Target, a DUF2384 domain-containing protein from Burkholderiaceae: MQTIEFKPSGSVAPRNRYLDSLSDVLNADIRSGADLVALAVERLPADTMERLLHAGLVWDEISFIIPRRTLSHRRERGESLTVDESDKAIRLARILAQAISTFGEADRALAWLRAGQQRFAGKSPLELAGTEQGARLVEEELLQIDEGYFA

Starting design, a 64-residue minibinder with three helices: DDEEAFRRLQERVREVGRRYGDPALDFAFYRQLRRSAETVTIEEAEAFFDRFVERYRAYRRRRQ

Predicted starting complex, target first:
Amino acid sequence: MQTIEFKPSGSVAPRNRYLDSLSDVLNADIRSGADLVALAVERLPADTMERLLHAGLVWDEISFIIPRRTLSHRRERGESLTVDESDKAIRLARILAQAISTFGEADRALAWLRAGQQRFAGKSPLELAGTEQGARLVEEELLQIDEGYFA
Amino acid sequence: DDEEAFRRLQERVREVGRRYGDPALDFAFYRQLRRSAETVTIEEAEAFFDRFVERYRAYRRRRQ
């Protein structure tokens, strides 16, 4: 009898890894979608952009959130992101956290997020995340990688 | 041997992935297979491959 042994699954549930990553990027205790809604309404601090860069993203990947000159102005005045800018930052943070949870580590997650895909007409998941509809496609694809392409 | 047979199976998954332009398909195959058991026979892994590819192709047809 021929057998293949797999390494045991991690002891930490994927949902916890997702929430931990999301909370770290957003510098907040995130336990539910309601917490994300509250953060957008209350507006994220401008240093959220530095947190996204620290998470491994580069400016070209996050510039859709807020123009560089506008960000400089916000920082000079100690101002927060707007609600719209906060929504965009949260959307990207969700996708990054979900990818880290799916792939188990940031490097593999970022590699997948940056790879062009035929189903996206050669665009990467990260390029798609610049719009609400593109982000929804990325979130669905990550779910299918985890869940097995059912129905 | 078992490891070689499994590597060949994974390469077949990569070939399907390349045909559909899907760079994560072999990762998805491995992740989903390991969820089902701590160990599998080669025959079980090959049967899973057949079902996995069938599901994947159906998924891709629904999204066109």

The site spans the target's N-terminal loop (Met1 to Pro8), a helical surface including Phe103 and Ile145, the loop around Arg119, and the tail from Gly148 to Ala151. All structures and binding outcomes here are computed predictions, not measurements. Each variant changes the binder and is compared with its parent, the best design so far.

## Variant 1

Problem: What does Arg62Met do to target binding?

Solution: Predicted binding is reduced. The helix 3 arginine rests against target Ala151. With methionine the binder cannot be placed reliably, so the cause is unclear. The parent stays.

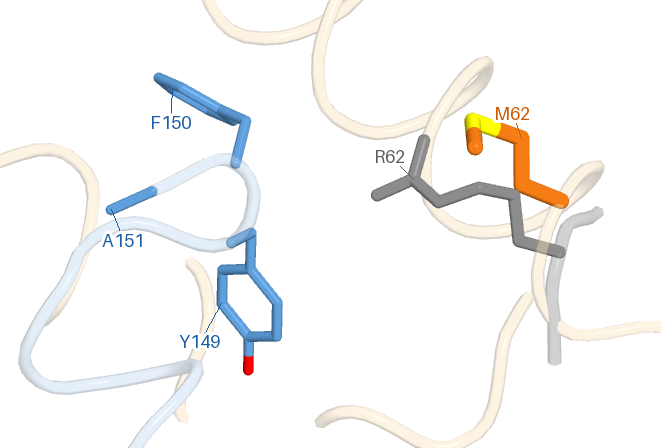
Arg62Met, with the old side chain gray, the new one orange, and target Tyr149, Phe150 and Ala151 blue. Only one of the repeated predictions is pictured each time, with dashes for its possible hydrogen bonds; the description keeps to bonds found in a majority of the models.

## Variant 2

Problem: What's the verdict on Gln32Trp?

Solution: Unfavourable, with weaker predicted binding. The helix 2 glutamine hydrogen-bonds to the target backbone at Ile145 and touches Gly148. No dependable complex emerges with tryptophan, which may be too bulky so near that backbone. Glutamine stays.

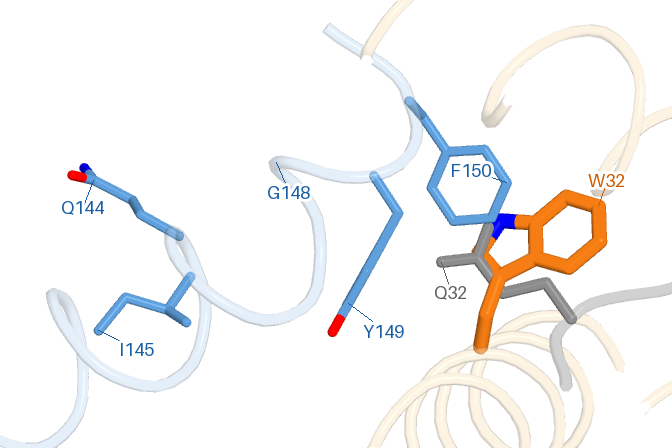
Gln32Trp beside target Ile145, Gly148 and Tyr149.

## Variant 3

Problem: Do Asp2Glu, Val40Arg and Arg60Lys together weaken or strengthen binding?

Solution: They are predicted to weaken it and are dropped. In the parent, Asp2 hydrogen-bonds to target Gln2, loop residue Val40 lies against target Ile4 and Phe6, and Arg60 meets target Arg119. A charge in valine's hydrophobic setting could be costly, but the new arrangement is uncertain and no change is tested alone.

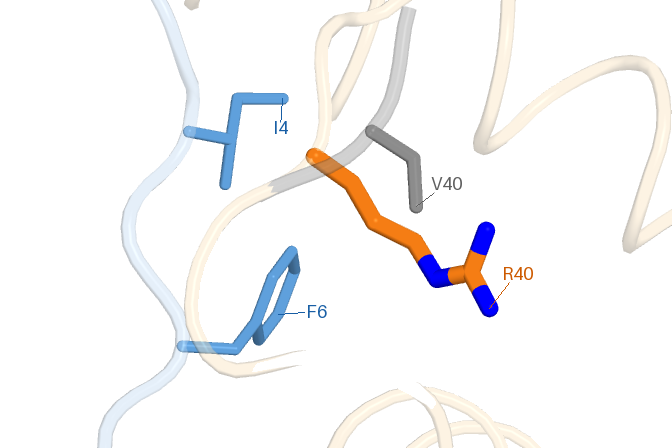
Val40Arg beside target Ile4 and Phe6.

## Variant 4

Problem: Is Arg31Lys a help, a hindrance, or neither?

Solution: A help to predicted binding, and it is carried forward. This helix 2 lysine keeps arginine's hydrogen bond to the target Thr102 backbone and its salt bridge to target Asp146, while also settling against that aspartate. Binder Gln32 gains a hydrogen bond to the same aspartate's backbone, though binder Thr39 leaves target Ile4. The shorter side chain may fit more snugly.

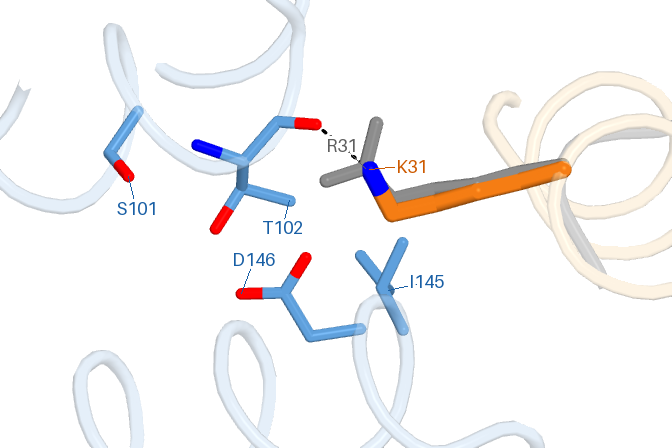
Arg31Lys beside target Thr102, Ile145 and Asp146.

## Variant 5

Problem: Would Ala24Leu bind better or worse than the parent?

Solution: Far worse, by prediction. The alanine, early in helix 2, sits against target Phe103. Leucine yields no trustworthy placement, perhaps because there is room for little more than a methyl group. Alanine stays.

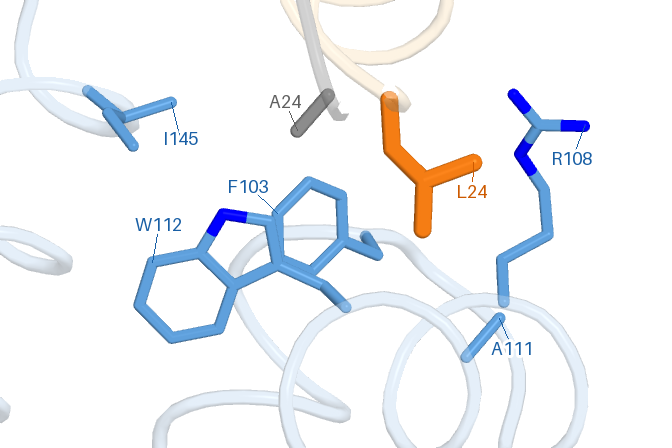
Ala24Leu beside target Phe103, Trp112 and Ile145.

## Variant 6

Problem: How does Phe27Arg fare compared with the parent?

Solution: It fares far worse in predicted binding and is dropped. The helix 2 ring nestles among target Thr102, Phe103, Arg108 and Ile145. The variant's binding mode is unresolved, but arginine would plausibly bury a charge in a largely nonpolar patch, next to another positive side chain.

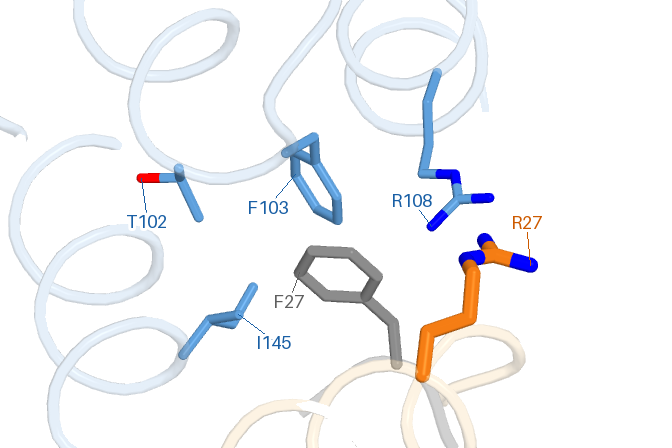
Phe27Arg, laid onto the parent's pose, with target Thr102, Phe103, Arg108 and Ile145.

## Variant 7

Problem: What is the binding consequence of Gln64Asp?

Solution: Greatly reduced binding is predicted, so glutamine stays. This last binder residue has no lasting target contact, yet aspartate leaves the complex poorly defined. The contacts do not explain the loss.

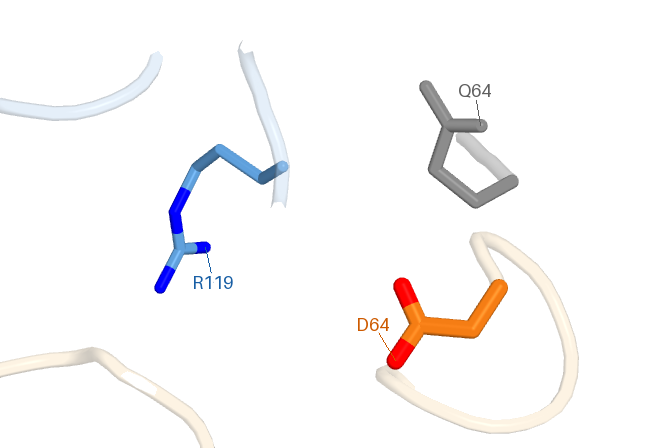
Gln64Asp with target Arg119.

## Variant 8

Problem: What's the verdict on Gly21Gln with Gln32Ile?

Solution: Very unfavourable for predicted binding, and both are dropped. The binder's loop glycine only grazes target Gln117 and Gln118, while its Gln32 hydrogen-bonds to the target Asp146 backbone. Isoleucine's side chain cannot make that bond, and replacing glycine may strain the loop. No reliable structure results, and neither change can be singled out.

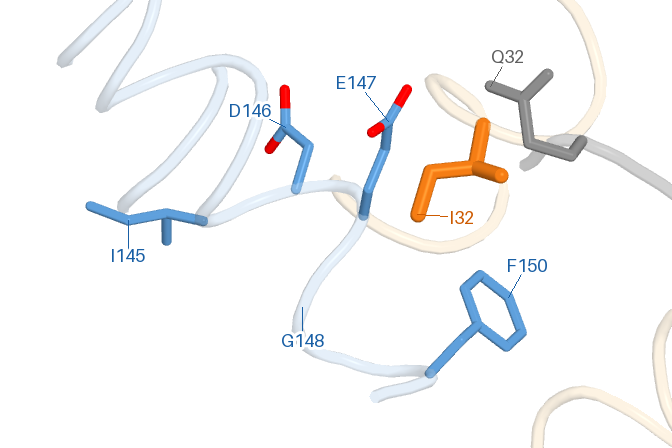
Gln32Ile beside target Ile145, Asp146 and Gly148.

## Variant 9

Problem: Does Pro23Arg weaken or strengthen binding?

Solution: It sharply weakens modelled binding, so proline stays. Just before helix 2, the proline leans on target Gln117. With arginine the binder's position is uncertain; the rigid ring may be needed to shape this turn.

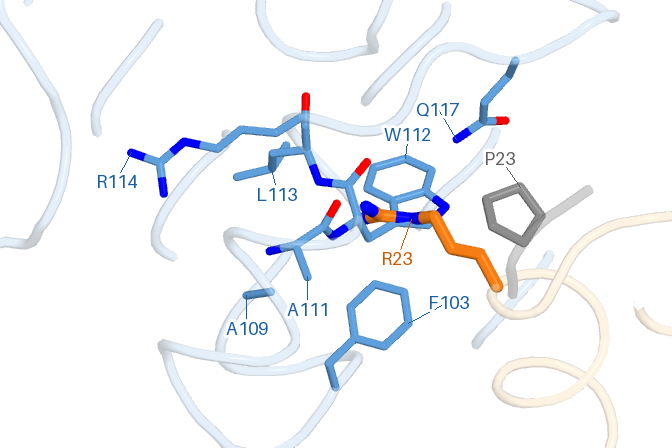
Pro23Arg, laid onto the parent's pose, with target Phe103, Trp112 and Gln117.

## Variant 10

Problem: Is Ala45Lys a help, a hindrance, or neither?

Solution: A predicted help, and this becomes the parent. Neither residue at this helix 3 position holds a target contact, but the pose shifts. Binder Pro23 reaches target Ala115, and binder Arg35 forms a salt bridge with target Asp146. Meanwhile binder Phe6 leaves target Ile4, and binder Leu33 and Glu38 release target Phe6. The benefit appears indirect.

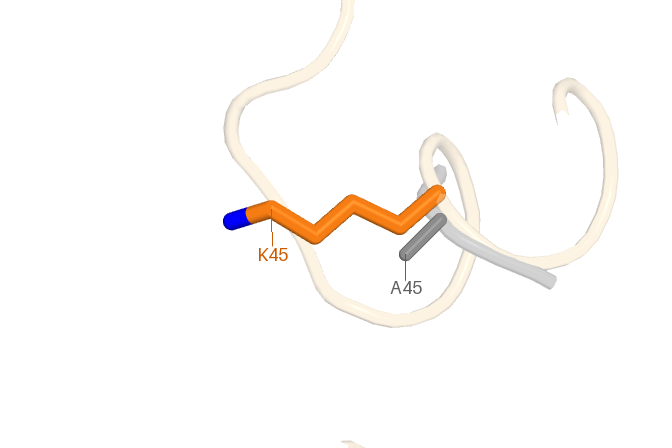
Ala45Lys, with no target residue close enough to draw.

## Variant 11

Problem: Would a variant with Tyr30Phe, Arg34Asp and Val53Leu bind better or worse than the parent?

Solution: Better, as modelled, and all three are kept. None of the old residues steadily engages the target in the parent. On helix 2, Phe30 now meets target Phe6, and Asp34 meets target Phe6 and Pro8; Leu53 on helix 3 has no lasting contact. Binder Phe27 gains a backbone hydrogen bond with target Ile4, and binder Pro23 reaches target Met1. Together the changes may secure the target's N-terminal loop.

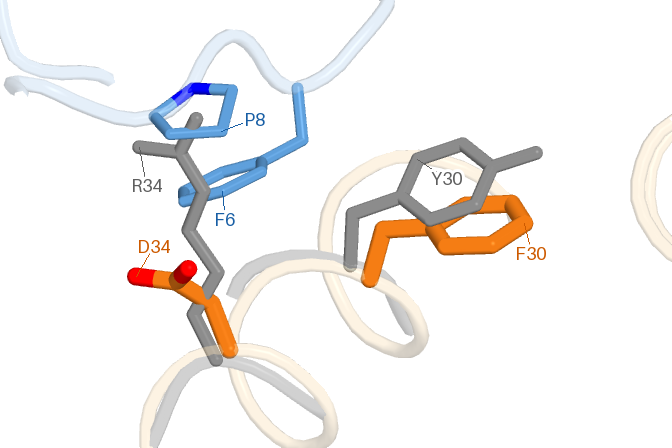
Arg34Asp and Tyr30Phe beside target Phe6 and Pro8, with the old binder laid onto the new pose.

## Variant 12

Problem: How does Asp26Ser with Arg63Gln fare against the parent?

Solution: It fares better in predicted binding, and both changes are kept. Binder position 26 only brushes the target's N-terminal loop with either residue. On helix 3, position 63 trades a salt bridge with target Glu140 for a hydrogen bond to target Glu141.

Binder Arg14 and Phe27 gain contact with target Glu5 and Arg108, respectively, and binder Asp22 no longer sits near the like charge of target Glu141. These gains may outweigh losing the binder's Arg35 salt bridge and Tyr59 hydrogen bond, though neither change earns separate credit.

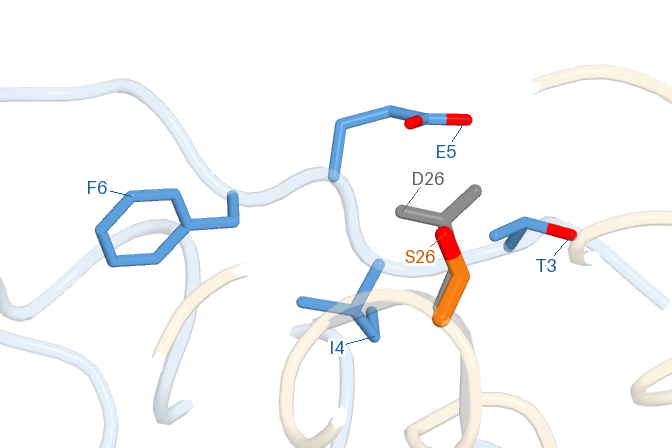
Asp26Ser beside target Thr3, Ile4, Glu5 and Phe6.

## Variant 13

Problem: What does Arg60Glu do to target binding?

Solution: Predicted binding is greatly reduced, so arginine stays. This helix 3 arginine lies against the like-charged target Arg119 but forms a salt bridge with target Glu141. Glutamate pairs with target Arg119 instead. Binder Asp22 again approaches target Glu141, binder Arg14 loses target Glu5, and binder Phe27 loses target Arg108. Crowded negative charges and lost contacts may cost more than the new bridge returns.

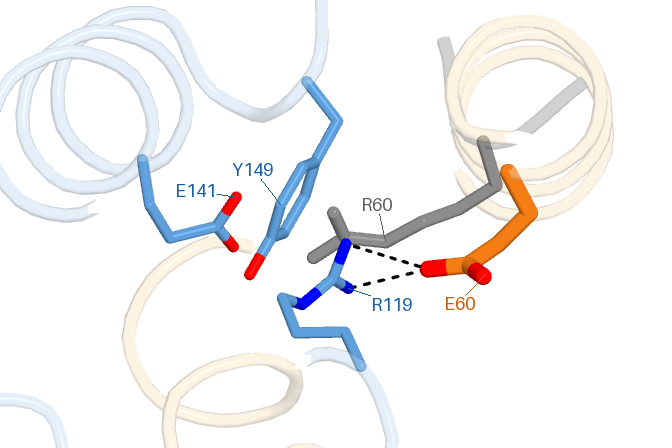
Arg60Glu beside target Arg119, Glu141 and Tyr149.

## Variant 14

Problem: What's the verdict on Arg55Glu?

Solution: Unfavourable, with far weaker binding expected. The helix 3 arginine hydrogen-bonds to the target Gly148 backbone and lies along target Tyr149 and Phe150. Glutamate retains only the Phe150 contact, and binder Gln63 loses its bond to target Glu141. The target's tail seems to prefer a long hydrogen-bond donor, and arginine stays.

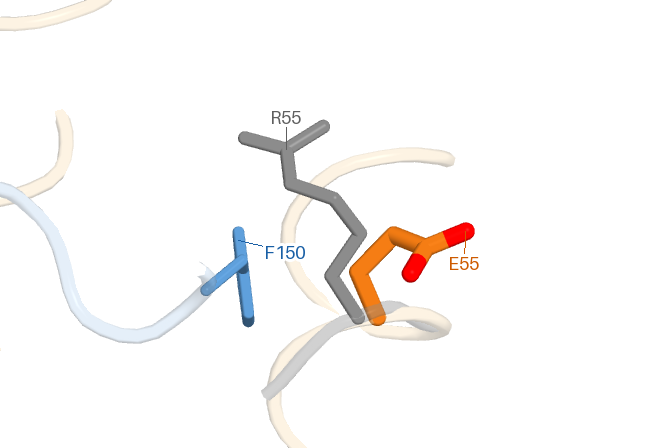
Arg55Glu beside target Phe150, with the old binder laid onto the new pose.

## Variant 15

Problem: Do Arg18Ala and Phe52Tyr together weaken or strengthen binding?

Solution: They weaken predicted binding and are dropped. Binder position 18, on helix 1, only skims the target's N-terminus either way, and both rings at position 52 touch target Gly148 and Tyr149. Elsewhere, binder Ala24 and Phe27 lose target Ile145, and binder Gln63 loses its hydrogen bond. Those losses may outweigh new contacts with target Glu5, but which change causes them is unknown.

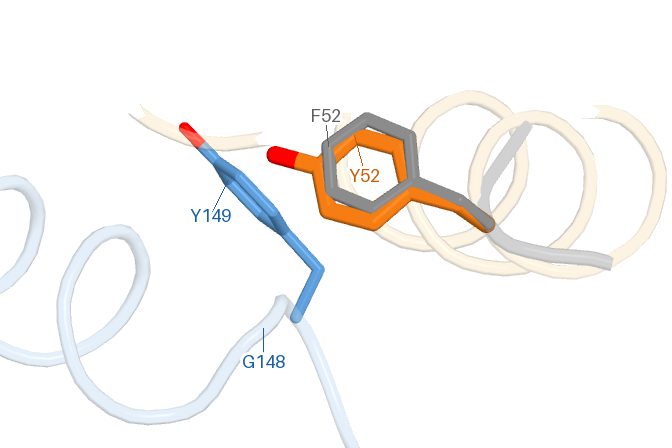
Phe52Tyr beside target Gly148 and Tyr149.

## Variant 16

Problem: Are Asp22Glu, Ala28Val and Lys31Arg together a help, a hindrance, or neither?

Solution: A large hindrance to predicted binding, so the parent stays. Binder Glu22 keeps the salt bridge to target Arg119 and adds a hydrogen bond to target Tyr149, but nears the negative target Glu141. Valine extends alanine's contact with target Ile145 to Gly148 and Tyr149. Arginine hydrogen-bonds to the target Ile145 backbone, giving up lysine's bonds to target Thr102 and Asp146.

Binder Phe27 also loses target Thr102, Arg108 and Ile145. The three larger side chains may jointly unseat that ring.

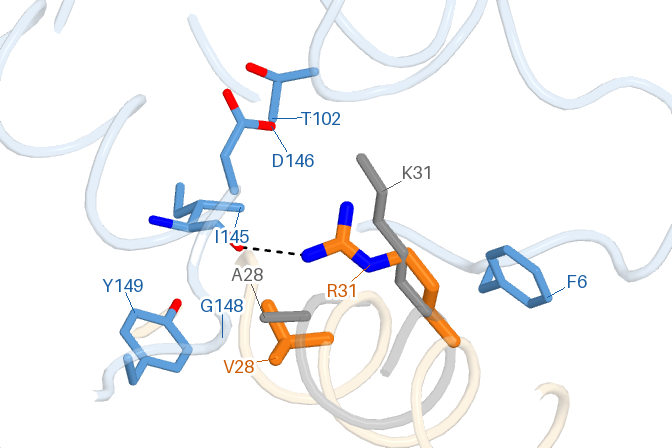
Lys31Arg and Ala28Val with target Phe6, Thr102, Ile145, Asp146 and Tyr149.

## What the target wants

The best design is variant 12, predicted to bind far better than the start. It carries Asp26Ser, Tyr30Phe, Arg31Lys, Arg34Asp, Ala45Lys, Val53Leu and Arg63Gln.

Final design: DDEEAFRRLQERVREVGRRYGDPALSFAFFKQLDRSAETVTIEEKEAFFDRFLERYRAYRRRQQ

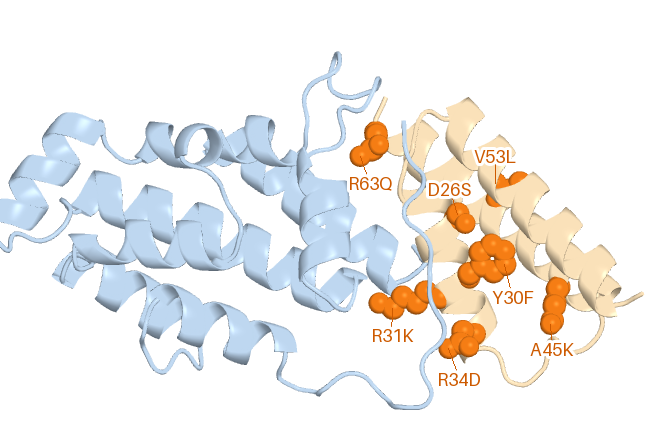
The final complex, with the target pale blue, the binder pale orange, and side chains that differ from the start as orange spheres.

The predictions favour an aromatic Phe27 and a small Ala24 on the binder against target Phe103 and Ile145, with Pro23 in the preceding turn. Binder Lys31 and Gln32 supply polar bonds around target Asp146, while binder Phe30 and Asp34, adopted as part of a group, meet target Phe6.

On helix 3, the predictions favour aromatic Phe52, Tyr56 and Tyr59 around target Tyr149, and the long donor Arg55 at the target Gly148 backbone. Binder Arg60 and Gln63 pair with target Glu141, binder Asp22 with target Arg119, and binder Arg14 with target Glu5.

They disfavour extra bulk at binder position 24, arginine at 23 or 27, large hydrophobic residues at 32, methionine at 62, and acids at 55, 60 or 64. A new contact appears worth little if it disturbs those that already hold the interface together.